# Substitutions in an antibody Fv against a NifU domain

The target was a bacterial NIF system FeS cluster assembly NifU C-terminal domain-containing protein, and the sequence used may represent just one domain of it. The modelled binding site covered two helical stretches and a loop leading into one of them.

Target sequence: MLVDTLTEKIEKALDEVRPFLANDGGDVSLVNIEGTTVEVQFHGACVGCKVSDFTLKGGIESTIKKYAPEIERVIAIEA

The binder was an antibody Fv, made of the variable domains of a heavy chain (HC) and a light chain (LC).

Starting design: VH: QVQLQESGPGLVKPSQTLSLTCSFSGFSASSSDYQLGWIRQPSGKGLEWLAYIDYEDDAEYNPSLKSRLTISKDTSKNQVSLKITSVTAADTAVYFCARRDAKGIDYWGQGTLVTVSS VL: DIQMTQSTSSLSASVGDRVTITCRASQRLAVFLAWYQQKPGKAVKLLIYYADNLESGVPSRFSGSGSGTDYTLTISSLQQEDFATYFCQQEAGLPYTFGQGTKLEIK

Structure prediction before any mutation:
């Protein structure tokens, strides 16, 4: 199975923030890539915190765009 | 044009409740894009974040002060308020009203000085 | 609490100088750091968000860098209006703490 180069870039971006999320007992996973939109899911203690979600989504989007400039939007999928 | 204006008592005696109001304009407090909050700066010291409140009135507080703080807003009056109970001299500071979005605090008020003194 | 340390409390410089202000976090922040400018009699101004993004309306001589625990604000060619106090703030965890500030003064 070949790994998509775009998927590899996005996972590298998520890896930059995962140690930070782990400090609070949280994690993030890549769910899907639809065109120029990336779908992620938050896990653990980060789920449902509106202030953290709103800043965290923006920071993850900024990081993903640095690795994969073709991405225009990141959205969070809820459980 | 976004504007934030703090209003406070100036002087408060120890053990009393400090009440602050911020009047704002140029944006909607019902928008999920923004939160409102309070930051303070004691004389000659650094900034201390106190609280944020979102469009649904869910609040987030500095844990070290949480038992003494209440943030609320009145969307019909375009006001956000902060109360601090049981004040001491350590609560003497300039208090700033703030608006934040996902990026950071993009608008601050000019600040209002509150002195806690007998 | 995440401690934010600005090791230099005061810095003297001349117009035209390149100035670097540092900020160290007690934990990794990834991109969750902002820089603010405070001048007497004026509202505090957001300069840099998510560690290295320039806020709209901020002159391009300002830049941010860093990740992990070490972050810098750089002013590439200092102007008269840049003499102010500069604060970093982390947005990575509660409470959202600020550095102590670095006052930039005219030499």
């Amino acid at each position: 199975m070949l790994v998509d180069t775009l998927t590899e870039k996005i996972e590298k971006a998520l890896d930059e923030v995962r140690p930070f999320l782990a400090n609070d007992g949280g994690d993030v996973s890549l769910v899907n890539i639809e065109g120029t939109t990336v779908e992620v899911q938050f896990h653990g203690a980060c789920v449902g915190c509106k202030v953290s979600d709103f800043t965290l989504k923006g920071g993850i989007e900024s990081t993903i765009k640095k690795y994969a400039p073709e991405i225009e939007r990141v959205i969070a999928i809820e459980a | 044009q976004v504007q934030l204006q703090e209003s406070g008592p100036g002087l408060v005696k120890p053990s009393q409740t400090l009440s602050l109001t911020c009047s704002f304009s140029g944006f909607s407090a019902s928008s999920s894009d923004y939160q409102l909050g309070w930051i303070r700066q004691p004389s000659g010291k650094g900034l201390e974040w106190l609280a944020y409140i979102d469009y649904e009135d869910d609040a987030e507080y500095n844990p070290s002060l949480k038992s003494r703080l209440t943030i609320s807003k009145d969307t019909s009056k375009n006001q956000v308020s902060l109360k601090i109970t049981s004040v001491t001299a350590a609560d003497t500071a300039v208090y700033f009203c703030a608006r934040r979005d996902a990026k950071g605090i993009d608008y601050w008020g000019q600040g209002t000085l509150v002195t806690v003194s007998s | 609490d995440i401690q934010m340390t600005q090791s230099t409390s005061s810095l003297s410089a001349s117009v035209g100088d390149r100035v670097t202000i540092t900020c160290r976090a007690s934990q990794r922040l990834a991109v969750f750091l902002a820089w603010y400018q405070q001048k007497p009699g004026k509202a505090v101004k957001l300069l840099i968000y998510y560690a290295d993004n320039l806020e709209s309306g901020v002159p391009s001589r300002f830049s941010g860098s860093g990740s992990g625990t070490d972050y810098t604000l750089t002013i590439s060619s200092l102007q008269q209006e840049d003499f102010a106090t500069y604060f970093c703030q982390q947005e990575a965890g509660l409470p959202y703490t600020f550095g102590q500030g670095t006052k930039l003064e005219i030499k």

All structures and outcomes here were predicted by computation, and none was tested experimentally. Numbering runs sequentially along each chain rather than following an antibody scheme. Each step was compared with the baseline, the best design up to that point.

## 1. HC glutamine 35 to glutamate

The variant with HC glutamine 35 changed to glutamate was scored, and the predicted verdict was inconsequential. Both side chains lay against target Phe54 from this CDR-H1 position, as their similar shapes would suggest. HC Arg100 gained a hydrogen bond to target Ser52 without evident benefit, and glutamine stayed.

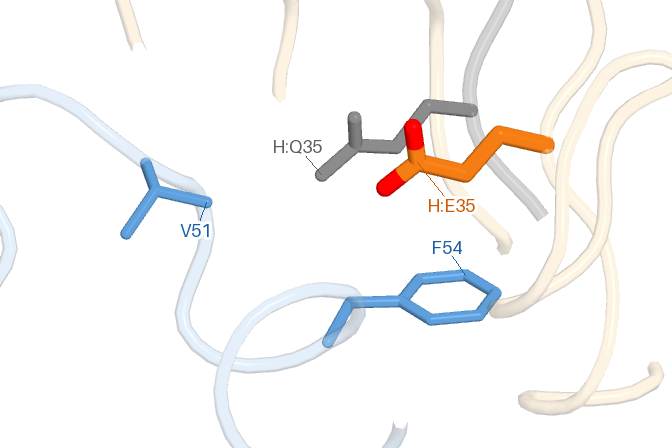
HC glutamine 35 (gray) to glutamate (orange), with target Val51 and Phe54 in blue. Each close-up shows one of several predicted models, with close polar atoms joined by dashes; the text goes by what most predictions agree on, which may be fewer bonds.

## 2. HC aspartate 54 to glutamate

In the HC aspartate 54 to glutamate variant, predicted binding was about as strong as in the baseline. The CDR-H2 aspartate had no consistent target contact, and the longer glutamate only grazed target Val51. It was not kept.

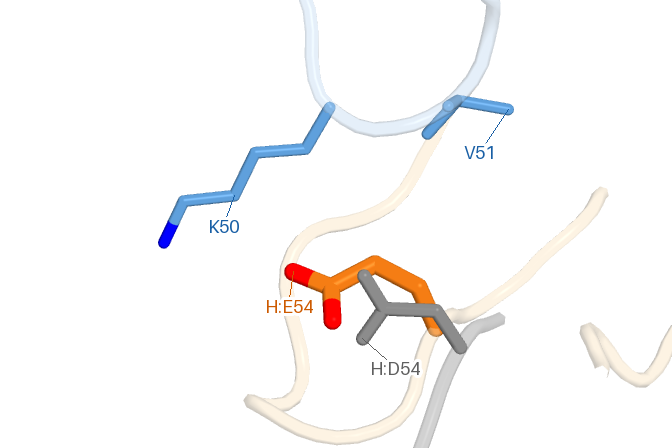
HC aspartate 54 to glutamate, with target Lys50 and Val51.

## 3. LC leucine 29 to phenylalanine

Changing LC leucine 29 to phenylalanine gave much looser predicted binding. The CDR-L1 leucine only brushed target Phe20, and the variant could not be placed reliably on the target. The bulkier ring may have disturbed the shape of its own loop. Leucine stayed.

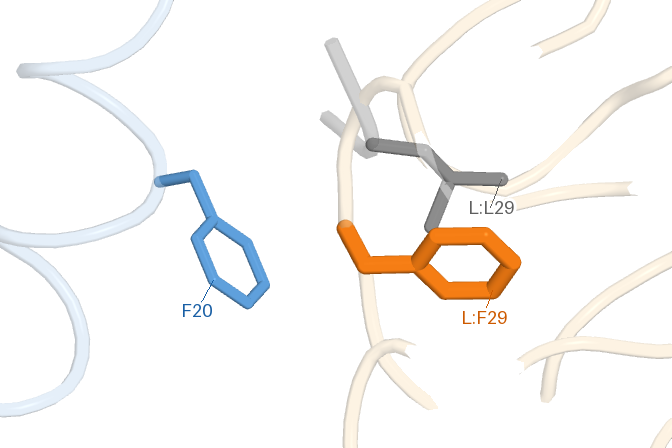
LC leucine 29 to phenylalanine, with target Phe20.

## 4. HC glutamine 35 to leucine and LC tyrosine 50 to arginine

Together, HC glutamine 35 to leucine and LC tyrosine 50 to arginine produced far weaker modelled binding than the baseline. The glutamine had rested on target Phe54. The CDR-L2 tyrosine had covered target Gly58, Gly59 and Ser62 and hydrogen-bonded to the Gly59 backbone.

Glycines leave a flat patch on a helix, which may suit a ring better than a flexible, charged arginine. However, the variant's placement was uncertain, and neither substitution could be blamed alone. Both were dropped.

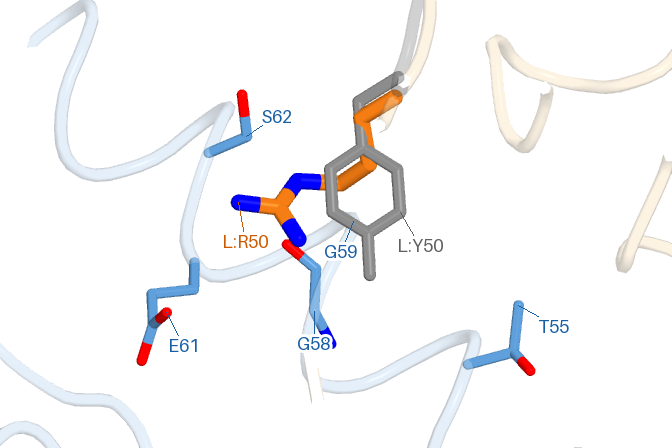
LC tyrosine 50 to arginine, with target Thr55, Gly58, Gly59, Glu61 and Ser62.

## 5. LC tyrosine 50 to phenylalanine and LC asparagine 53 to aspartate

The binder with LC tyrosine 50 changed to phenylalanine and LC asparagine 53 to aspartate was expected to bind about as avidly as the baseline. Phenylalanine covered the same patch but, lacking a hydroxyl, lost the bond to target Gly59. Aspartate, also in CDR-L2, preserved asparagine's hydrogen bond to target Ser62. The ring seemed to matter more than the hydroxyl, although the substitutions could have offset each other. Neither was kept.

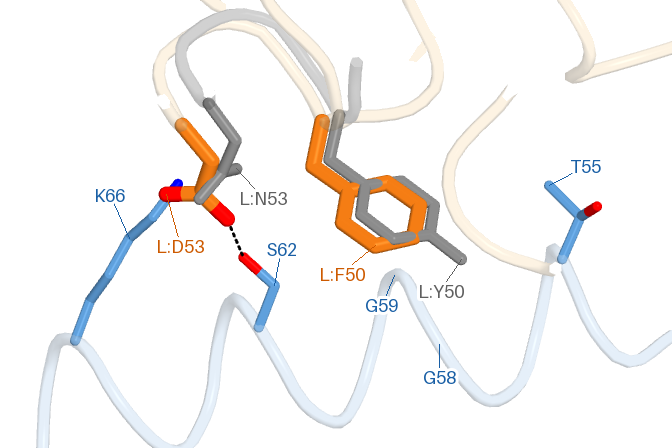
LC tyrosine 50 to phenylalanine and asparagine 53 to aspartate, with target Gly58, Gly59, Ser62 and Lys66.

## 6. LC aspartate 52 to tryptophan

With LC aspartate 52 changed to tryptophan, predicted affinity stayed about where it was. This CDR-L2 position traded a salt bridge with target Lys66 for packing against the same residue. Lysine offers both a charged tip and a hydrocarbon stem, which may explain the even exchange. Aspartate remained.

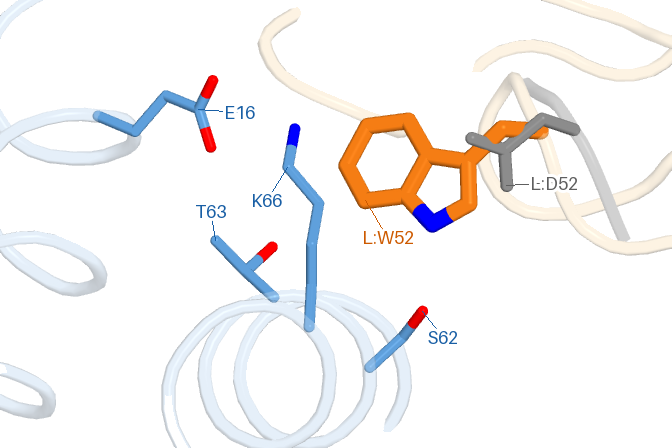
LC aspartate 52 to tryptophan, with target Glu16, Ser62, Thr63 and Lys66.

## 7. LC tyrosine 50 to threonine

Scored next was LC tyrosine 50 to threonine, and the computed verdict was detrimental. No dependable model of the complex emerged. Threonine has a hydroxyl but was probably too short to replace the ring across target Gly58, Gly59 and Ser62. Tyrosine stayed.

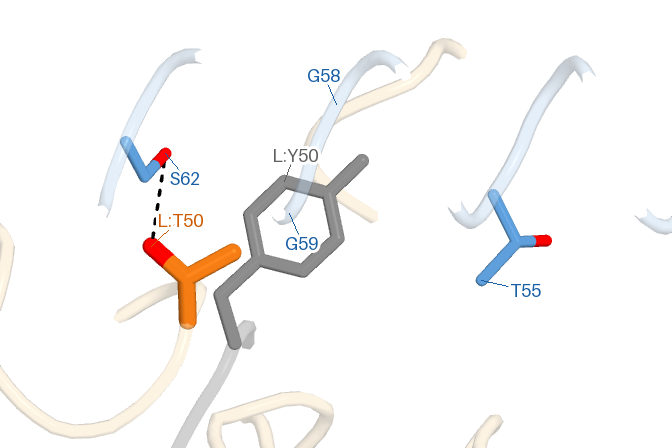
LC tyrosine 50 to threonine, with target Thr55, Gly58, Gly59 and Ser62.

## 8. LC phenylalanine 32 to methionine

In the LC phenylalanine 32 to methionine variant, predicted binding was far weaker than in the baseline. The CDR-L1 ring had bridged both helical stretches, touching target Phe20, Thr55, Leu56 and Gly59. With methionine, the binder's position became uncertain, suggesting that a flexible hydrophobic chain could not stand in for a rigid ring. The substitution was discarded.

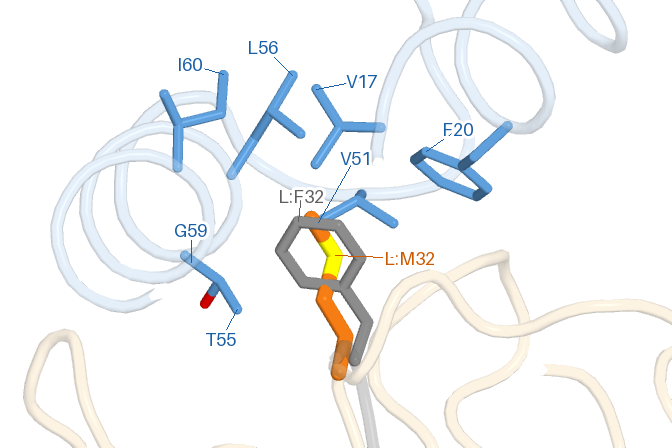
LC phenylalanine 32 to methionine, with target residues including Phe20, Thr55, Leu56 and Gly59.

## 9. HC alanine 102 to proline and LC glutamate 91 to histidine

Introducing HC alanine 102 to proline with LC glutamate 91 to histidine gave tighter predicted binding. Proline kept alanine's contact with target Phe54 and may have stiffened CDR-H3. In CDR-L3, histidine settled against target Thr55, which glutamate had scarcely reached, and removed a negative charge from the interface. Their contributions could not be separated, and both entered the baseline.

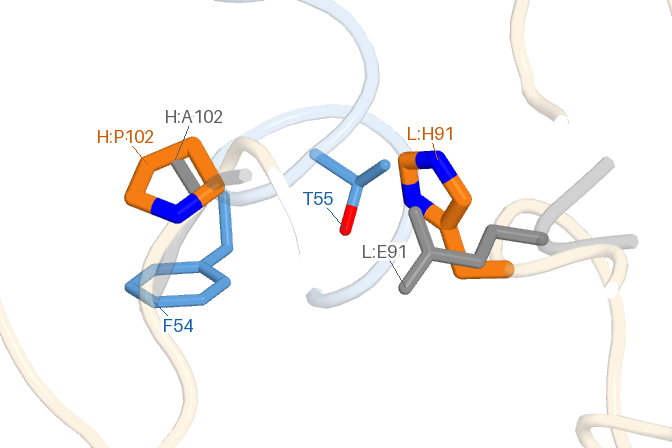
HC alanine 102 to proline and LC glutamate 91 to histidine, with target Phe54 and Thr55.

## 10. HC aspartate 33 to leucine

Compared with the new baseline, HC aspartate 33 to leucine produced much looser modelled binding. The CDR-H1 aspartate had only skimmed target Phe54, and the variant had no reliable placement, so the contacts did not explain the loss. Aspartate was retained.

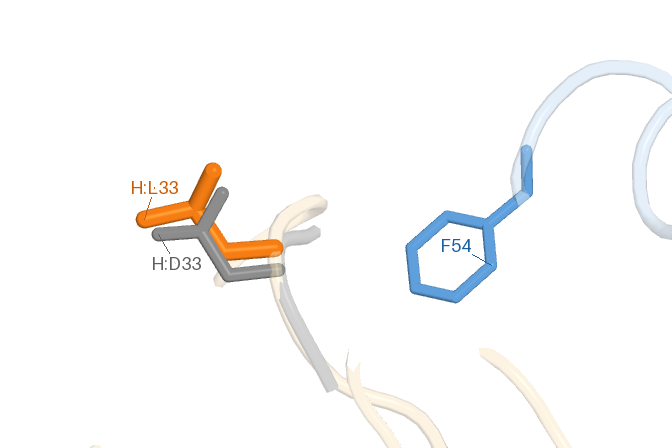
HC aspartate 33 to leucine, with target Phe54.

## 11. LC leucine 29 to tyrosine

The binder with LC leucine 29 changed to tyrosine was expected to bind far less avidly than the baseline. As in step 3, replacing a residue in marginal contact with target Phe20 left the complex poorly defined. This second result suggested that the loop had little room for an aromatic ring here, and leucine stayed.

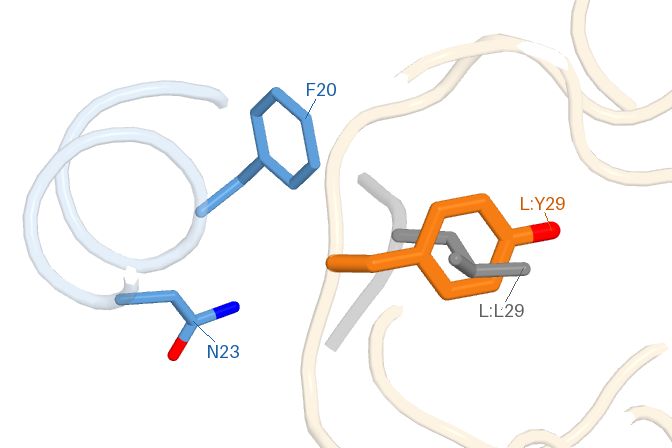
LC leucine 29 to tyrosine, overlaid on the earlier design's pose, with target Phe20 and Asn23.

## 12. HC glutamine 35 to glutamate

With HC glutamine 35 changed to glutamate in the current baseline, predicted affinity fell sharply. Both residues still lay against target Phe54, so that contact offered no explanation. The same substitution had been neutral in step 1, which suggested that the pair adopted in step 9 had altered the position's tolerance for charge. Glutamine remained.

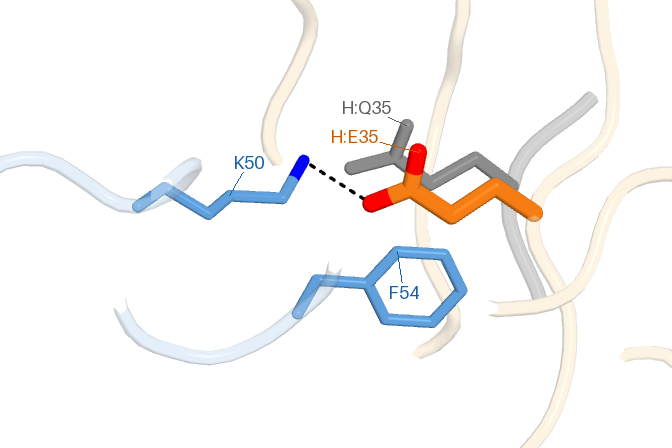
HC glutamine 35 to glutamate, with target Lys50 and Phe54.

## 13. HC glutamate 60 to phenylalanine

Scoring HC glutamate 60 to phenylalanine returned a predicted verdict of detrimental. The CDR-H2 glutamate had lightly touched target Lys50 and Val51, whereas the ring pressed against Val51 alone. Losing a negative charge near the lysine may have cost more than the packing repaid. The baseline was unchanged.

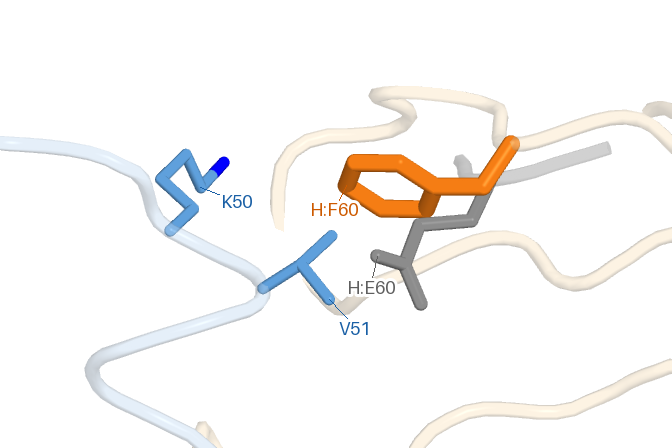
HC glutamate 60 to phenylalanine, with target Lys50 and Val51.

## 14. LC phenylalanine 32 to leucine

In the LC phenylalanine 32 to leucine variant, modelled binding was weaker than in the baseline. The ring had reached target Val17, Phe20, Thr55, Leu56 and Gly59, but leucine held only Leu56. HC Arg100 also lost its hydrogen bond to target Thr55. As with methionine, hydrophobicity alone appeared insufficient, and phenylalanine stayed.

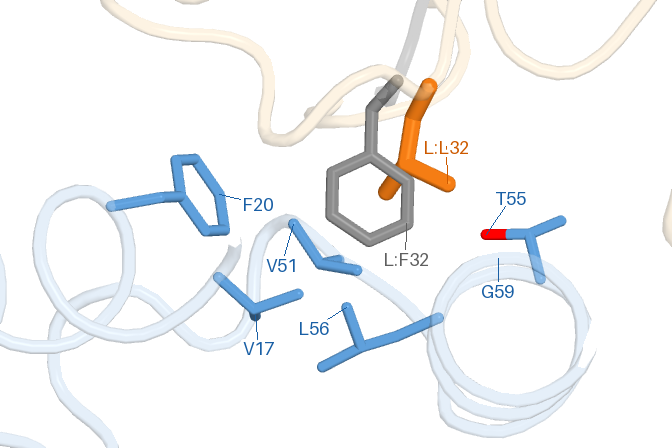
LC phenylalanine 32 to leucine, with target Val17, Phe20, Val51, Thr55, Leu56 and Gly59.

## 15. LC glycine 93 to serine

Changing LC glycine 93 to serine gave much tighter predicted binding. The CDR-L3 glycine had hardly met target Val51, whereas serine sat against target Phe20.

Contacts also shifted elsewhere. HC Arg100 switched its hydrogen bond from target Thr55 to Ser52, the HC Pro102 backbone bonded to target Thr55, and LC framework Asp1 formed a salt bridge with target Lys50. LC His91 lost its packing against target Thr55. Serine restricts a backbone more than glycine does, so it may have steadied the loop and reseated the binder. It was carried forward.

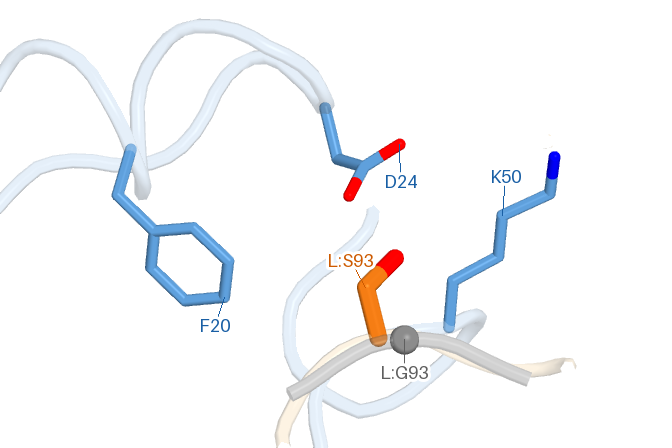
LC glycine 93 to serine, with target Phe20, Asp24 and Lys50.

## The resulting design and the target's preferences

The best design combined HC alanine 102 to proline, LC glutamate 91 to histidine and LC glycine 93 to serine. It was predicted to bind far better than the start, with a confidently modelled interface.

Final design: VH: QVQLQESGPGLVKPSQTLSLTCSFSGFSASSSDYQLGWIRQPSGKGLEWLAYIDYEDDAEYNPSLKSRLTISKDTSKNQVSLKITSVTAADTAVYFCARRDPKGIDYWGQGTLVTVSS VL: DIQMTQSTSSLSASVGDRVTITCRASQRLAVFLAWYQQKPGKAVKLLIYYADNLESGVPSRFSGSGSGTDYTLTISSLQQEDFATYFCQQHASLPYTFGQGTKLEIK

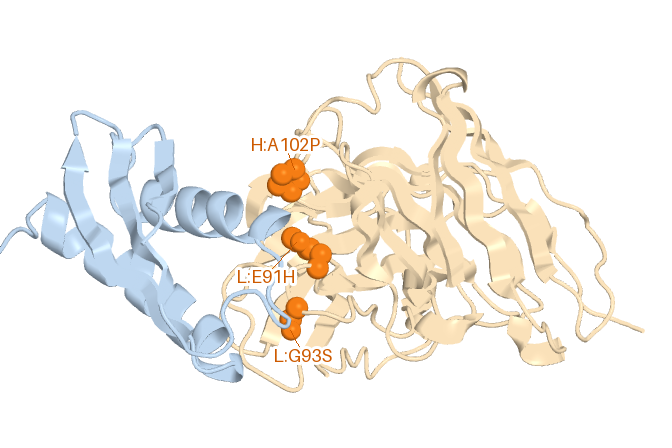
The final complex, with the target pale blue, the binder pale orange and the substituted side chains as orange spheres.

Along the helices, the predictions favored two aromatic rings: LC Phe32 against target Phe20 and Leu56, and tyrosine or possibly phenylalanine at LC position 50 over target Gly58 and Gly59. Nearby, target Ser62 accepted asparagine or aspartate at LC position 53, and target Lys66 accepted aspartate or tryptophan at LC position 52.

Around target Phe54, the favored arrangement was neutral HC Gln35, compact HC Pro102 and HC Arg100, which was never varied. The proline came paired with LC His91, which hydrogen-bonded to target Thr55 in the final model. The largest predicted gain came from the small LC Ser93 against target Phe20. Its neighbors, LC Ala92 and Leu94, made backbone hydrogen bonds to target Ser52 and Lys50, respectively.

The predictions argued against removing either LC ring, placing aromatics at LC position 29, replacing HC Asp33 or Glu60 with hydrophobic residues, and putting glutamate at HC position 35 once HC Pro102 and LC His91 were present.